Substitutions in a minibinder for a Pigmentiphaga MarR family regulator

The target is a DNA-binding MarR family transcriptional regulator from Pigmentiphaga.

Target sequence: MSSDPRAFPSQSTVHLQIARTYAACISAFEQYTDIHIVRWRVLFMLYNRGESTQKELAEHTGLDGWSITRAVKPMEEEGFIERELVRSDNRLTLVKLTAAGRALYKRLEKRREAFLRHALHGMGPDEVELMERLLARVESNLADPELAAAFKPDPAA

Starting binder sequence: MAELLDELEDLKDNADPDSDDVEKEGKEFLKALKKFRKALKDNPDLDEEEYFWYEFYFYYFYLFFYLGYGDLFGPDDLDFDELFRR

Predicted complex (target, then binder):
């Protein structure tokens, strides 16, 4: 009966659960902080790592340069960052936080903590650490080209 | 459902973040996402495997939309409760 011809690990919903959880996180994060998550990632990187080119921001966040460019333009217009061309290579744009940008980051960090207290409510430190390790393992497996090659479907199939 | 999915794929493929019409493009994308989500919830004829895969695609396109266009919209425009209500 074809009622279950697609039962290849039929009860695993881990990838759907990851997608649902991420969507819930960005929704709640924006409700708590009133800022788009790409802007937050730019603020976070600049505050904690210092001034960076837009290329470096894209590399460190894993976002494409397109998304970074879209975020930094209005952030500059609103006075939270400054941009300038790198003198030695004017194809590169350097991004720095202003005083207002640093103040915004610090205000948002308090709201992010409120978000985390909500999202992690009832979980102990060991549970949070375990969840982080398991998610990192999934991410590492998916990024590993040797594992991808090992599980690649037979081309003749 | 397949036609709504094709609509989302077309919107993603034609996305132009630098266009003069970027806000209009984002509104069209959001509207398509809402149609897709509603159709998914209102379709009792989907079997569980079909529902699972369409729901996964909903989150995939929502993420693409949010990362590219979400900054253009406030919380009231995004209507998170409607999009994620079960």
């Amino acid at each position: 009966m074809s009622s279950d011809p697609r039962a290849f690990p039929s009860q695993s919903t881990v990838h759907l659960q990851i997608a649902r959880t991420y969507a819930a996180c960005i929704s709640a994060f924006e409700q708590y902080t009133d800022i788009h998550i790409v802007r937050w990632r730019v603020l976070f990187m600049l505050y904690n790592r210092g001034e960076s080119t837009q290329k470096e921001l894209a590399e460190h966040t894993g976002l494409d340069g397109w998304s970074i460019t879209r975020a930094v333009k209005p952030m500059e217009e609103e006075g939270f960052i400054e941009r300038e061309l790198v003198r030695s290579d004017n194809r590169l744009t350097l991004v720095k936080l202003t005083a207002a940008g640093r103040a915004l980051y610090k205000r948002l960090e308090k709201r992010r903590e409120a978000f985390l207290r909500h999202a992690l409510h009832g979980m102990g430190p060991d549970e949070v650490e375990l969840m982080e390790r398991l998610l990192a393992r999934v991410e590492s497996n998916l990024a590993d080209p040797e594992l991808a090659a090992a599980f690649k479907p037979d081309p003749a199939a | 459902m397949a036609e709504l999915l094709d609509e989302l794929e077309d919107l993603k493929d034609n996305a132009d973040p630098d266009s003069d019409d970027v806000e209009k493009e984002g509104k069209e994308f959001l509207k398509a996402l809402k149609k897709f989500r509603k159709a998914l919830k209102d379709n009792p004829d989907l079997d569980e495997e079909e529902y699972f895969w369409y729901e996964f695609y909903f989150y995939y396109f929502y993420l693409f939309f949010y990362l590219g266009y979400g900054d253009l919209f406030g919380p009231d425009d995004l209507d998170f409760d409607e999009l994620f209500r079960r």

Every binding outcome here is judged from a predicted structure, so both are computed rather than measured.

1. The first mutant carries Leu63Ile and Leu67His in the binder's third helix, where Leu63 rests against target Tyr22 and Leu67 against target Val38. For this variant, predicted binding improves, and it becomes the parent. Ile63 stays on Tyr22, while His67 hydrogen-bonds to that tyrosine and lies against target Tyr22, Val38 and Leu63. Binder Phe56 and Tyr62 also reach target Ala19 and Ala23, respectively. A ring that both packs and hydrogen-bonds plausibly suits this partly polar site, though neither substitution is tested alone.

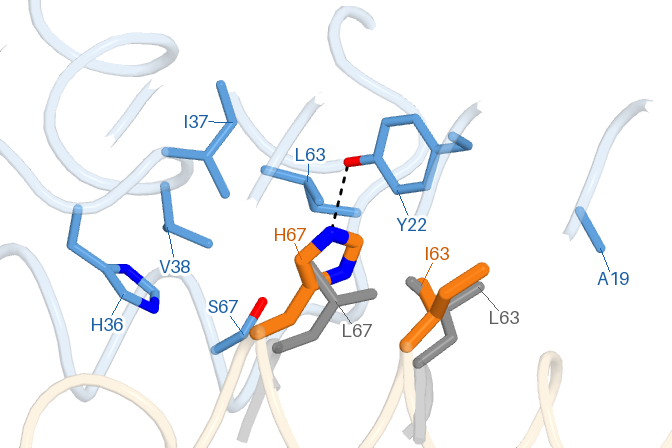
Leu67His and Leu63Ile near target Tyr22, Val38 and Leu63, with old side chains in gray, new ones in orange and target residues in blue. Each close-up shows one of several predicted models, with close polar atoms joined by dashes; the text counts only contacts that most of the models share.

2. Glu49Arg, Phe64Leu and Gly68Val all fall in the third helix. Glu49 has no lasting target contact, Phe64 lies on target Trp66, and the Gly68 backbone hydrogen-bonds to target Arg70. In the computational screen, the mutant is predicted to bind more weakly than the parent. Val68 keeps the backbone bond and meets Trp66, but Leu64 loses the tryptophan and Arg49 finds no partner. Valine may be a poor replacement for the lost aromatic contact.

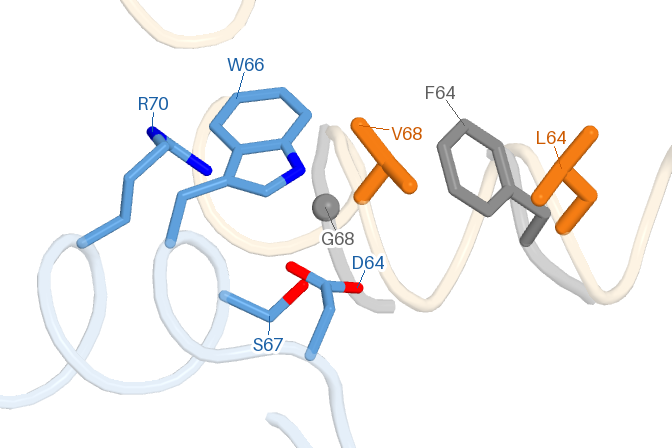
Gly68Val and Phe64Leu beside target Asp64, Trp66 and Arg70.

3. Tyr69Arg and Phe84Leu replace a third-helix ring that touches target Trp66 and a tail ring that touches target Ala23. The pair may render the binder less potent than the parent, according to the prediction. Arg69 only grazes target Trp66 and Arg70, and Leu84 only brushes target Arg20 and Ala24. Binder Phe56 and Asp71 also lose their packing on target Ala19 and His36, respectively. Trading a ring for a positive charge near Arg70 could account for the decline.

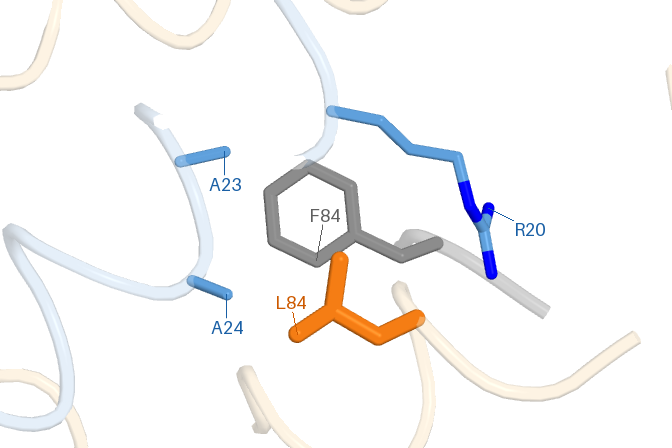
Phe84Leu near target Arg20, Ala23 and Ala24.

4. Ile63Leu restores the starting residue against target Tyr22, and Gly68Tyr adds a ring where the backbone bonds to target Arg70. For this mutant, computed binding deteriorates sharply. No reliable arrangement of the complex emerges, so its contacts cannot be read. Since the starting design accommodates Leu63, crowding by Tyr68 is the likelier cause.

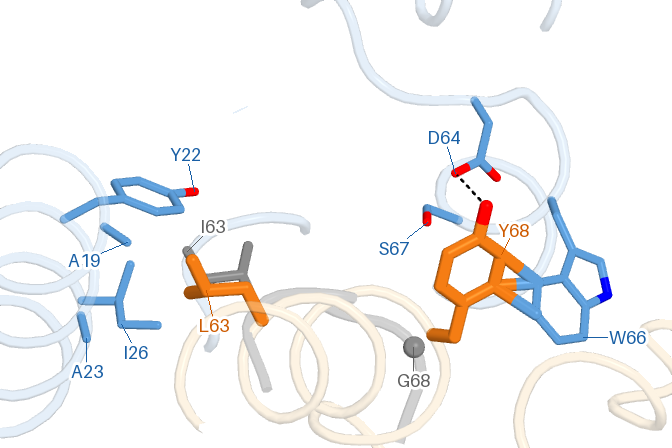
Gly68Tyr and Ile63Leu with target Tyr22, Asp64 and Trp66.

5. The next mutant combines Tyr66Phe and Phe84Trp. Binder Tyr66, in the third helix, lies against target Ile26, His36 and Ile37, hydrogen-bonds to Glu30 and makes a backbone bond to His36; Phe84 touches target Ala23. The substitutions are predicted to leave binding about unchanged. Phe66 loses only the Glu30 bond, and Trp84 has no steady partner. New hydrogen bonds, from binder Tyr62 to target Ser27 and from the His67 backbone to target His36, may offset these losses.

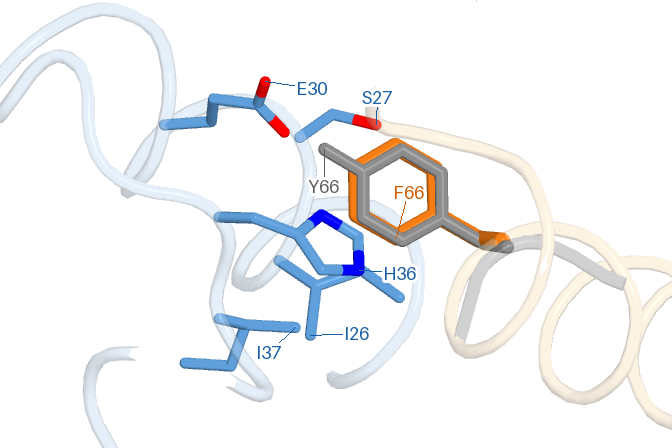
Tyr66Phe among target Ile26, Glu30, His36 and Ile37.

6. Phe56Ile and Tyr69Ile remove rings from the third helix, where Phe56 covers target His15, Leu16 and Ala19, and Tyr69 meets target Trp66. The model suggests a far less potent binder than the parent. It finds no convincing placement on the target. Isoleucine is shorter and branches close to the backbone, so it may fail to cover these surfaces, but the loss cannot be assigned to either position.

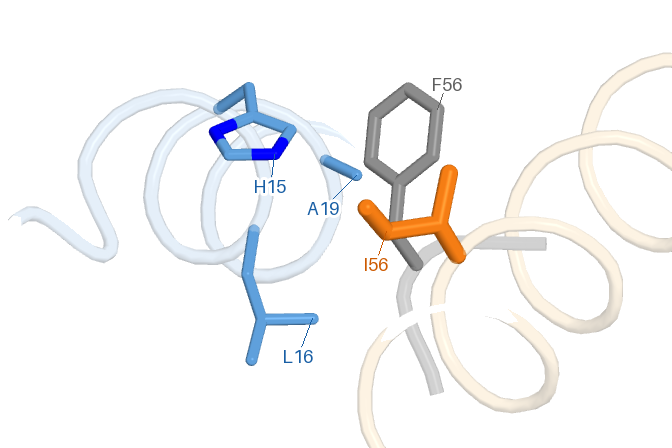
Phe56Ile opposite target His15, Leu16 and Ala19.

7. Tyr60Met alters a third-helix residue with no regular target contact, and Tyr66Arg replaces the hydrogen-bond partner of target Glu30. For this variant, predicted binding improves greatly, and it becomes the parent. Arg66 forms a salt bridge with Glu30 and a hydrogen bond with target Ser27, while keeping the Ile26 packing and the backbone bond to His36. Met60 just reaches target Ala19. Arginine's long stem and charged tip seem well matched to a greasy patch bordered by an acid, although Met60 may share the credit.

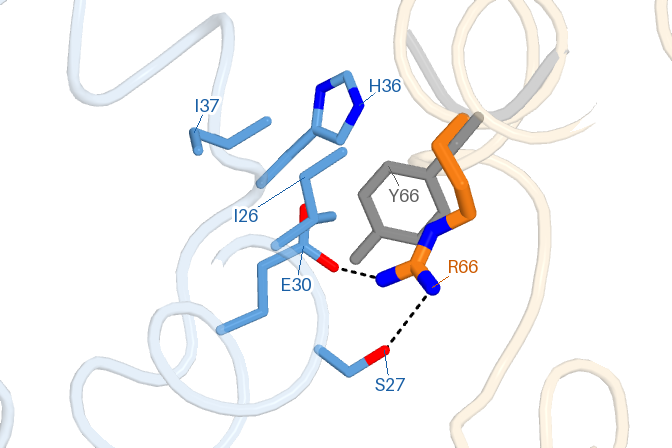
Tyr66Arg with target Ile26, Ser27, Glu30 and His36.

8. This mutant carries Pro17Asp, Glu55Arg and Phe84Met. Pro17, in a loop, rests on target Trp66; Glu55, in the third helix, touches target Leu16 and forms a salt bridge with Arg20; Phe84 meets target Ala23. The screen predicts weaker binding. Asp17 contacts target Trp66 and Thr69, Met84 only skims Arg20, and Arg55 keeps Leu16 but sets a positive charge beside Arg20. Turning attraction into repulsion is the most evident explanation, though it is not isolated.

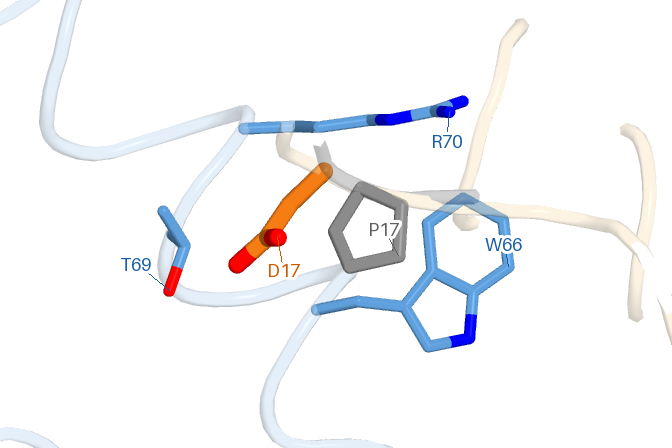
Pro17Asp near target Trp66, Thr69 and Arg70.

9. Trp53Tyr shrinks a third-helix ring that touches target His15, and Asp81Lys reverses a tail charge with no steady partner. The mutant is expected to be about as potent as the parent, which is retained. Neither new residue holds a target contact, suggesting that the touch between Trp53 and His15 contributes little.

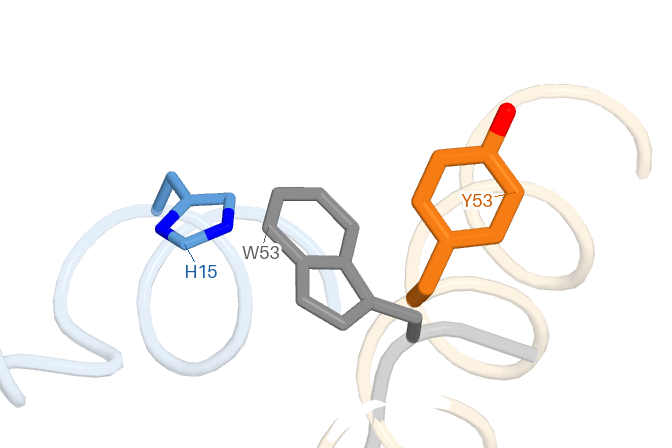
Trp53Tyr beside target His15.

10. Arg66Glu reverses the charge paired with target Glu30, and Leu72Ile alters a third-helix residue that grazes target Arg70. For this variant, modelled binding deteriorates. Glu66 keeps the Ile26 packing and His36 backbone bond, but loses the Ser27 bond and confronts Glu30 with a like charge. Ile72 has no lasting contact. Repulsion probably outweighs a new backbone bond from binder Asp16 to Arg70 and new packing of binder Asp71 on target Arg39.

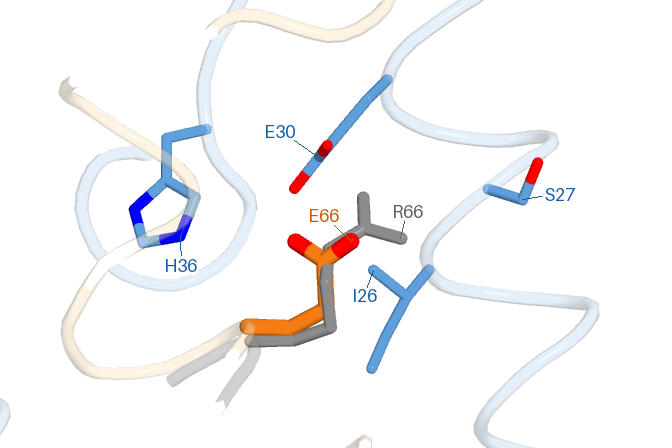
Arg66Glu facing target Ile26, Ser27, Glu30 and His36.

11. Asp18Glu, Phe80Thr and Phe84Leu all lie in binder loops, and of the parent's residues only Phe84 keeps a target contact, with Ala23. The screen predicts essentially unchanged binding. Glu18 stays unengaged, Thr80 brushes target Ser27, Leu84 brushes Ala23 and Ser27, and binder Leu72 settles against target Arg70. The tail rings appear dispensable here, which points toward Tyr69Arg as the costlier substitution in the third mutant.

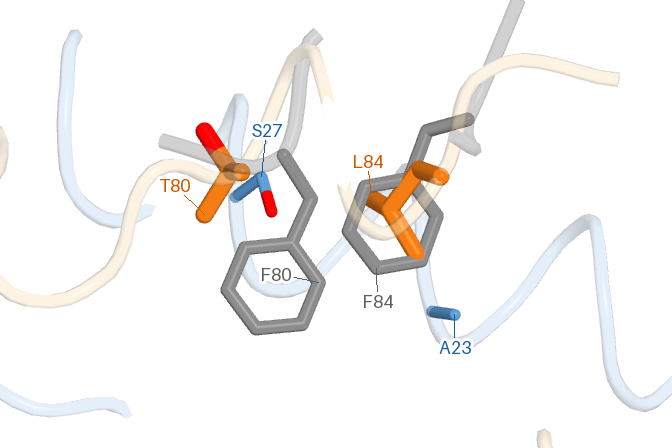
Phe84Leu and Phe80Thr near target Ala23 and Ser27.

12. Ile63Val shortens the side chain on target Ala19 and Tyr22, while Gly70Ile adds bulk to a third-helix position that just touches target His36. By prediction, the pair renders the binder much less potent. Val63 keeps Tyr22 but no longer reaches Ala19, and Ile70 presses against target His36 and Arg39. A gap at position 63 or strain from replacing the glycine could be responsible; the added contacts evidently do not compensate.

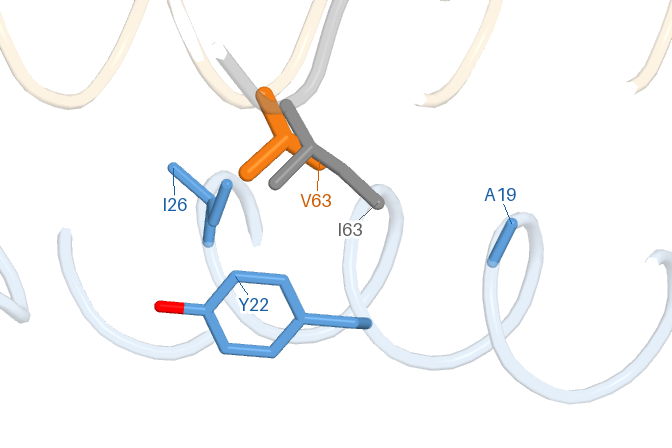
Ile63Val with target Ala19, Tyr22 and Ile26.

13. Lys24Glu in the second helix and Asp77Glu in the tail alter residues without steady target contacts, and Trp53Tyr again replaces the ring on target His15. For this mutant, predicted binding improves, and it becomes the parent. None of the new residues engages the target consistently, so the contacts do not explain the gain. Trp53Tyr brings no predicted benefit alongside Asp81Lys, which hints that the glutamates act indirectly.

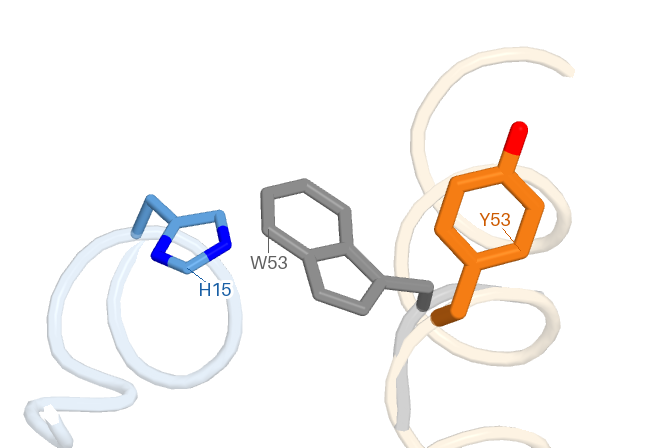
Trp53Tyr next to target His15.

14. Asp18Glu in a loop and Tyr51Arg in the third helix replace residues that hold no target contact. The screen predicts about the same binding, and the parent is kept. Glu18 grazes target Thr69 and Lys73, Arg51 remains unengaged, and binder Phe52 picks up target His15. Both substitutions seem too peripheral to matter much.

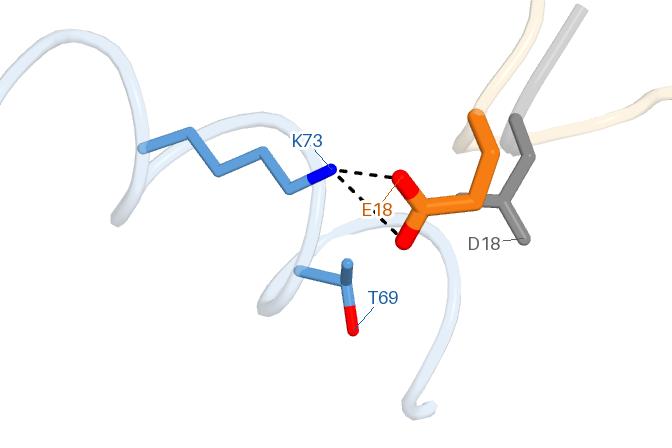
Asp18Glu near target Thr69 and Lys73.

15. Asp18Glu, at the same unengaged loop position, is now paired with Tyr62Leu, which replaces a third-helix ring lying on target Ala23. The model suggests lower potency than the parent's. Glu18 finds no partner, Leu62 scarcely reaches Ala23, and binder Phe84 slips off target Ala24 and Ser27, although Arg66 regains a hydrogen bond to Ser27. Because Asp18Glu appears in two neutral mutants, the loss of the tyrosine is the likelier cause.

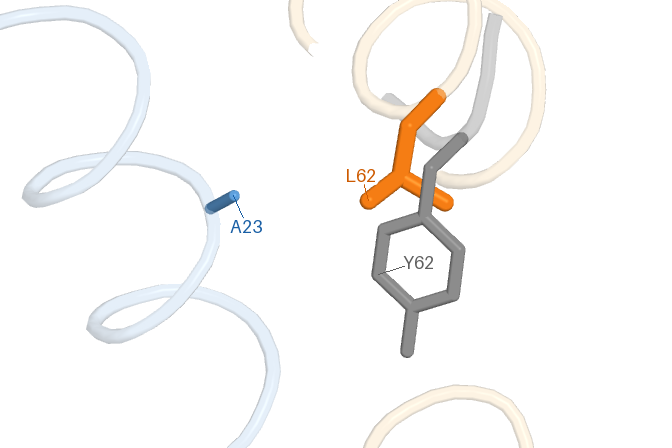
Tyr62Leu opposite target Ala23.

16. Phe36Tyr in the second helix and Asp76Glu in the tail change residues with no regular target contact. For this variant, predicted binding persists roughly unchanged, and the parent stands. Neither new side chain engages the target, as might be expected of conservative substitutions outside the interface.

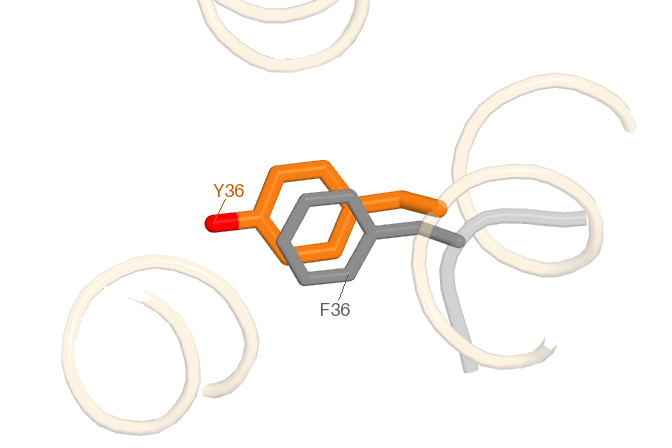
Phe36Tyr, with no target residue close enough to be drawn.

The best design overall is the thirteenth mutant, carrying Lys24Glu, Trp53Tyr, Tyr60Met, Leu63Ile, Tyr66Arg, Leu67His and Asp77Glu. Its interface is modelled with confidence, and it is predicted to bind far better than the starting design.

Final binder sequence: MAELLDELEDLKDNADPDSDDVEEEGKEFLKALKKFRKALKDNPDLDEEEYFYYEFYFYMFYIFFRHGYGDLFGPDELDFDELFRR

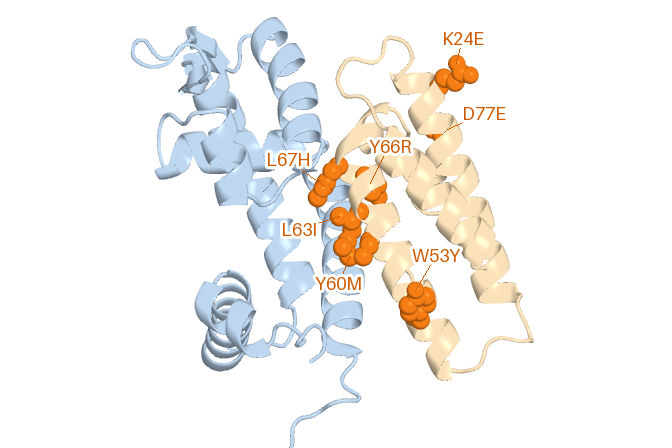
The final complex, with the target in pale blue, the binder in pale orange and side chains that differ from the start as orange spheres.

Against this target, the predictions favor a binder whose third helix carries most of the interface. Aromatic rings at binder positions 52, 56, 59 and 62 cover the target helix from Thr13 to Ala23, and Ile63 fills the space by target Ala19, Tyr22, Ala23 and Ile26. Binder Phe64 and Tyr69, helped by Ala15 and Pro17, meet target Trp66. The favored polar residues complement their neighbors: an acid at binder position 55 for target Arg20, arginine at 66 for target Glu30, and histidine at 67 for target Tyr22. Glycine at 68 bonds through its backbone to target Arg70.

The predictions disfavor like charges beside target Arg20 or Glu30, bulk in place of binder Gly68 or Gly70, shortening of Ile63, and loss of the rings at binder positions 56, 62, 64 and 69. These preferences are inferred from combined substitutions, so each remains tentative. The binder's tail and the positions away from the interface appear more forgiving.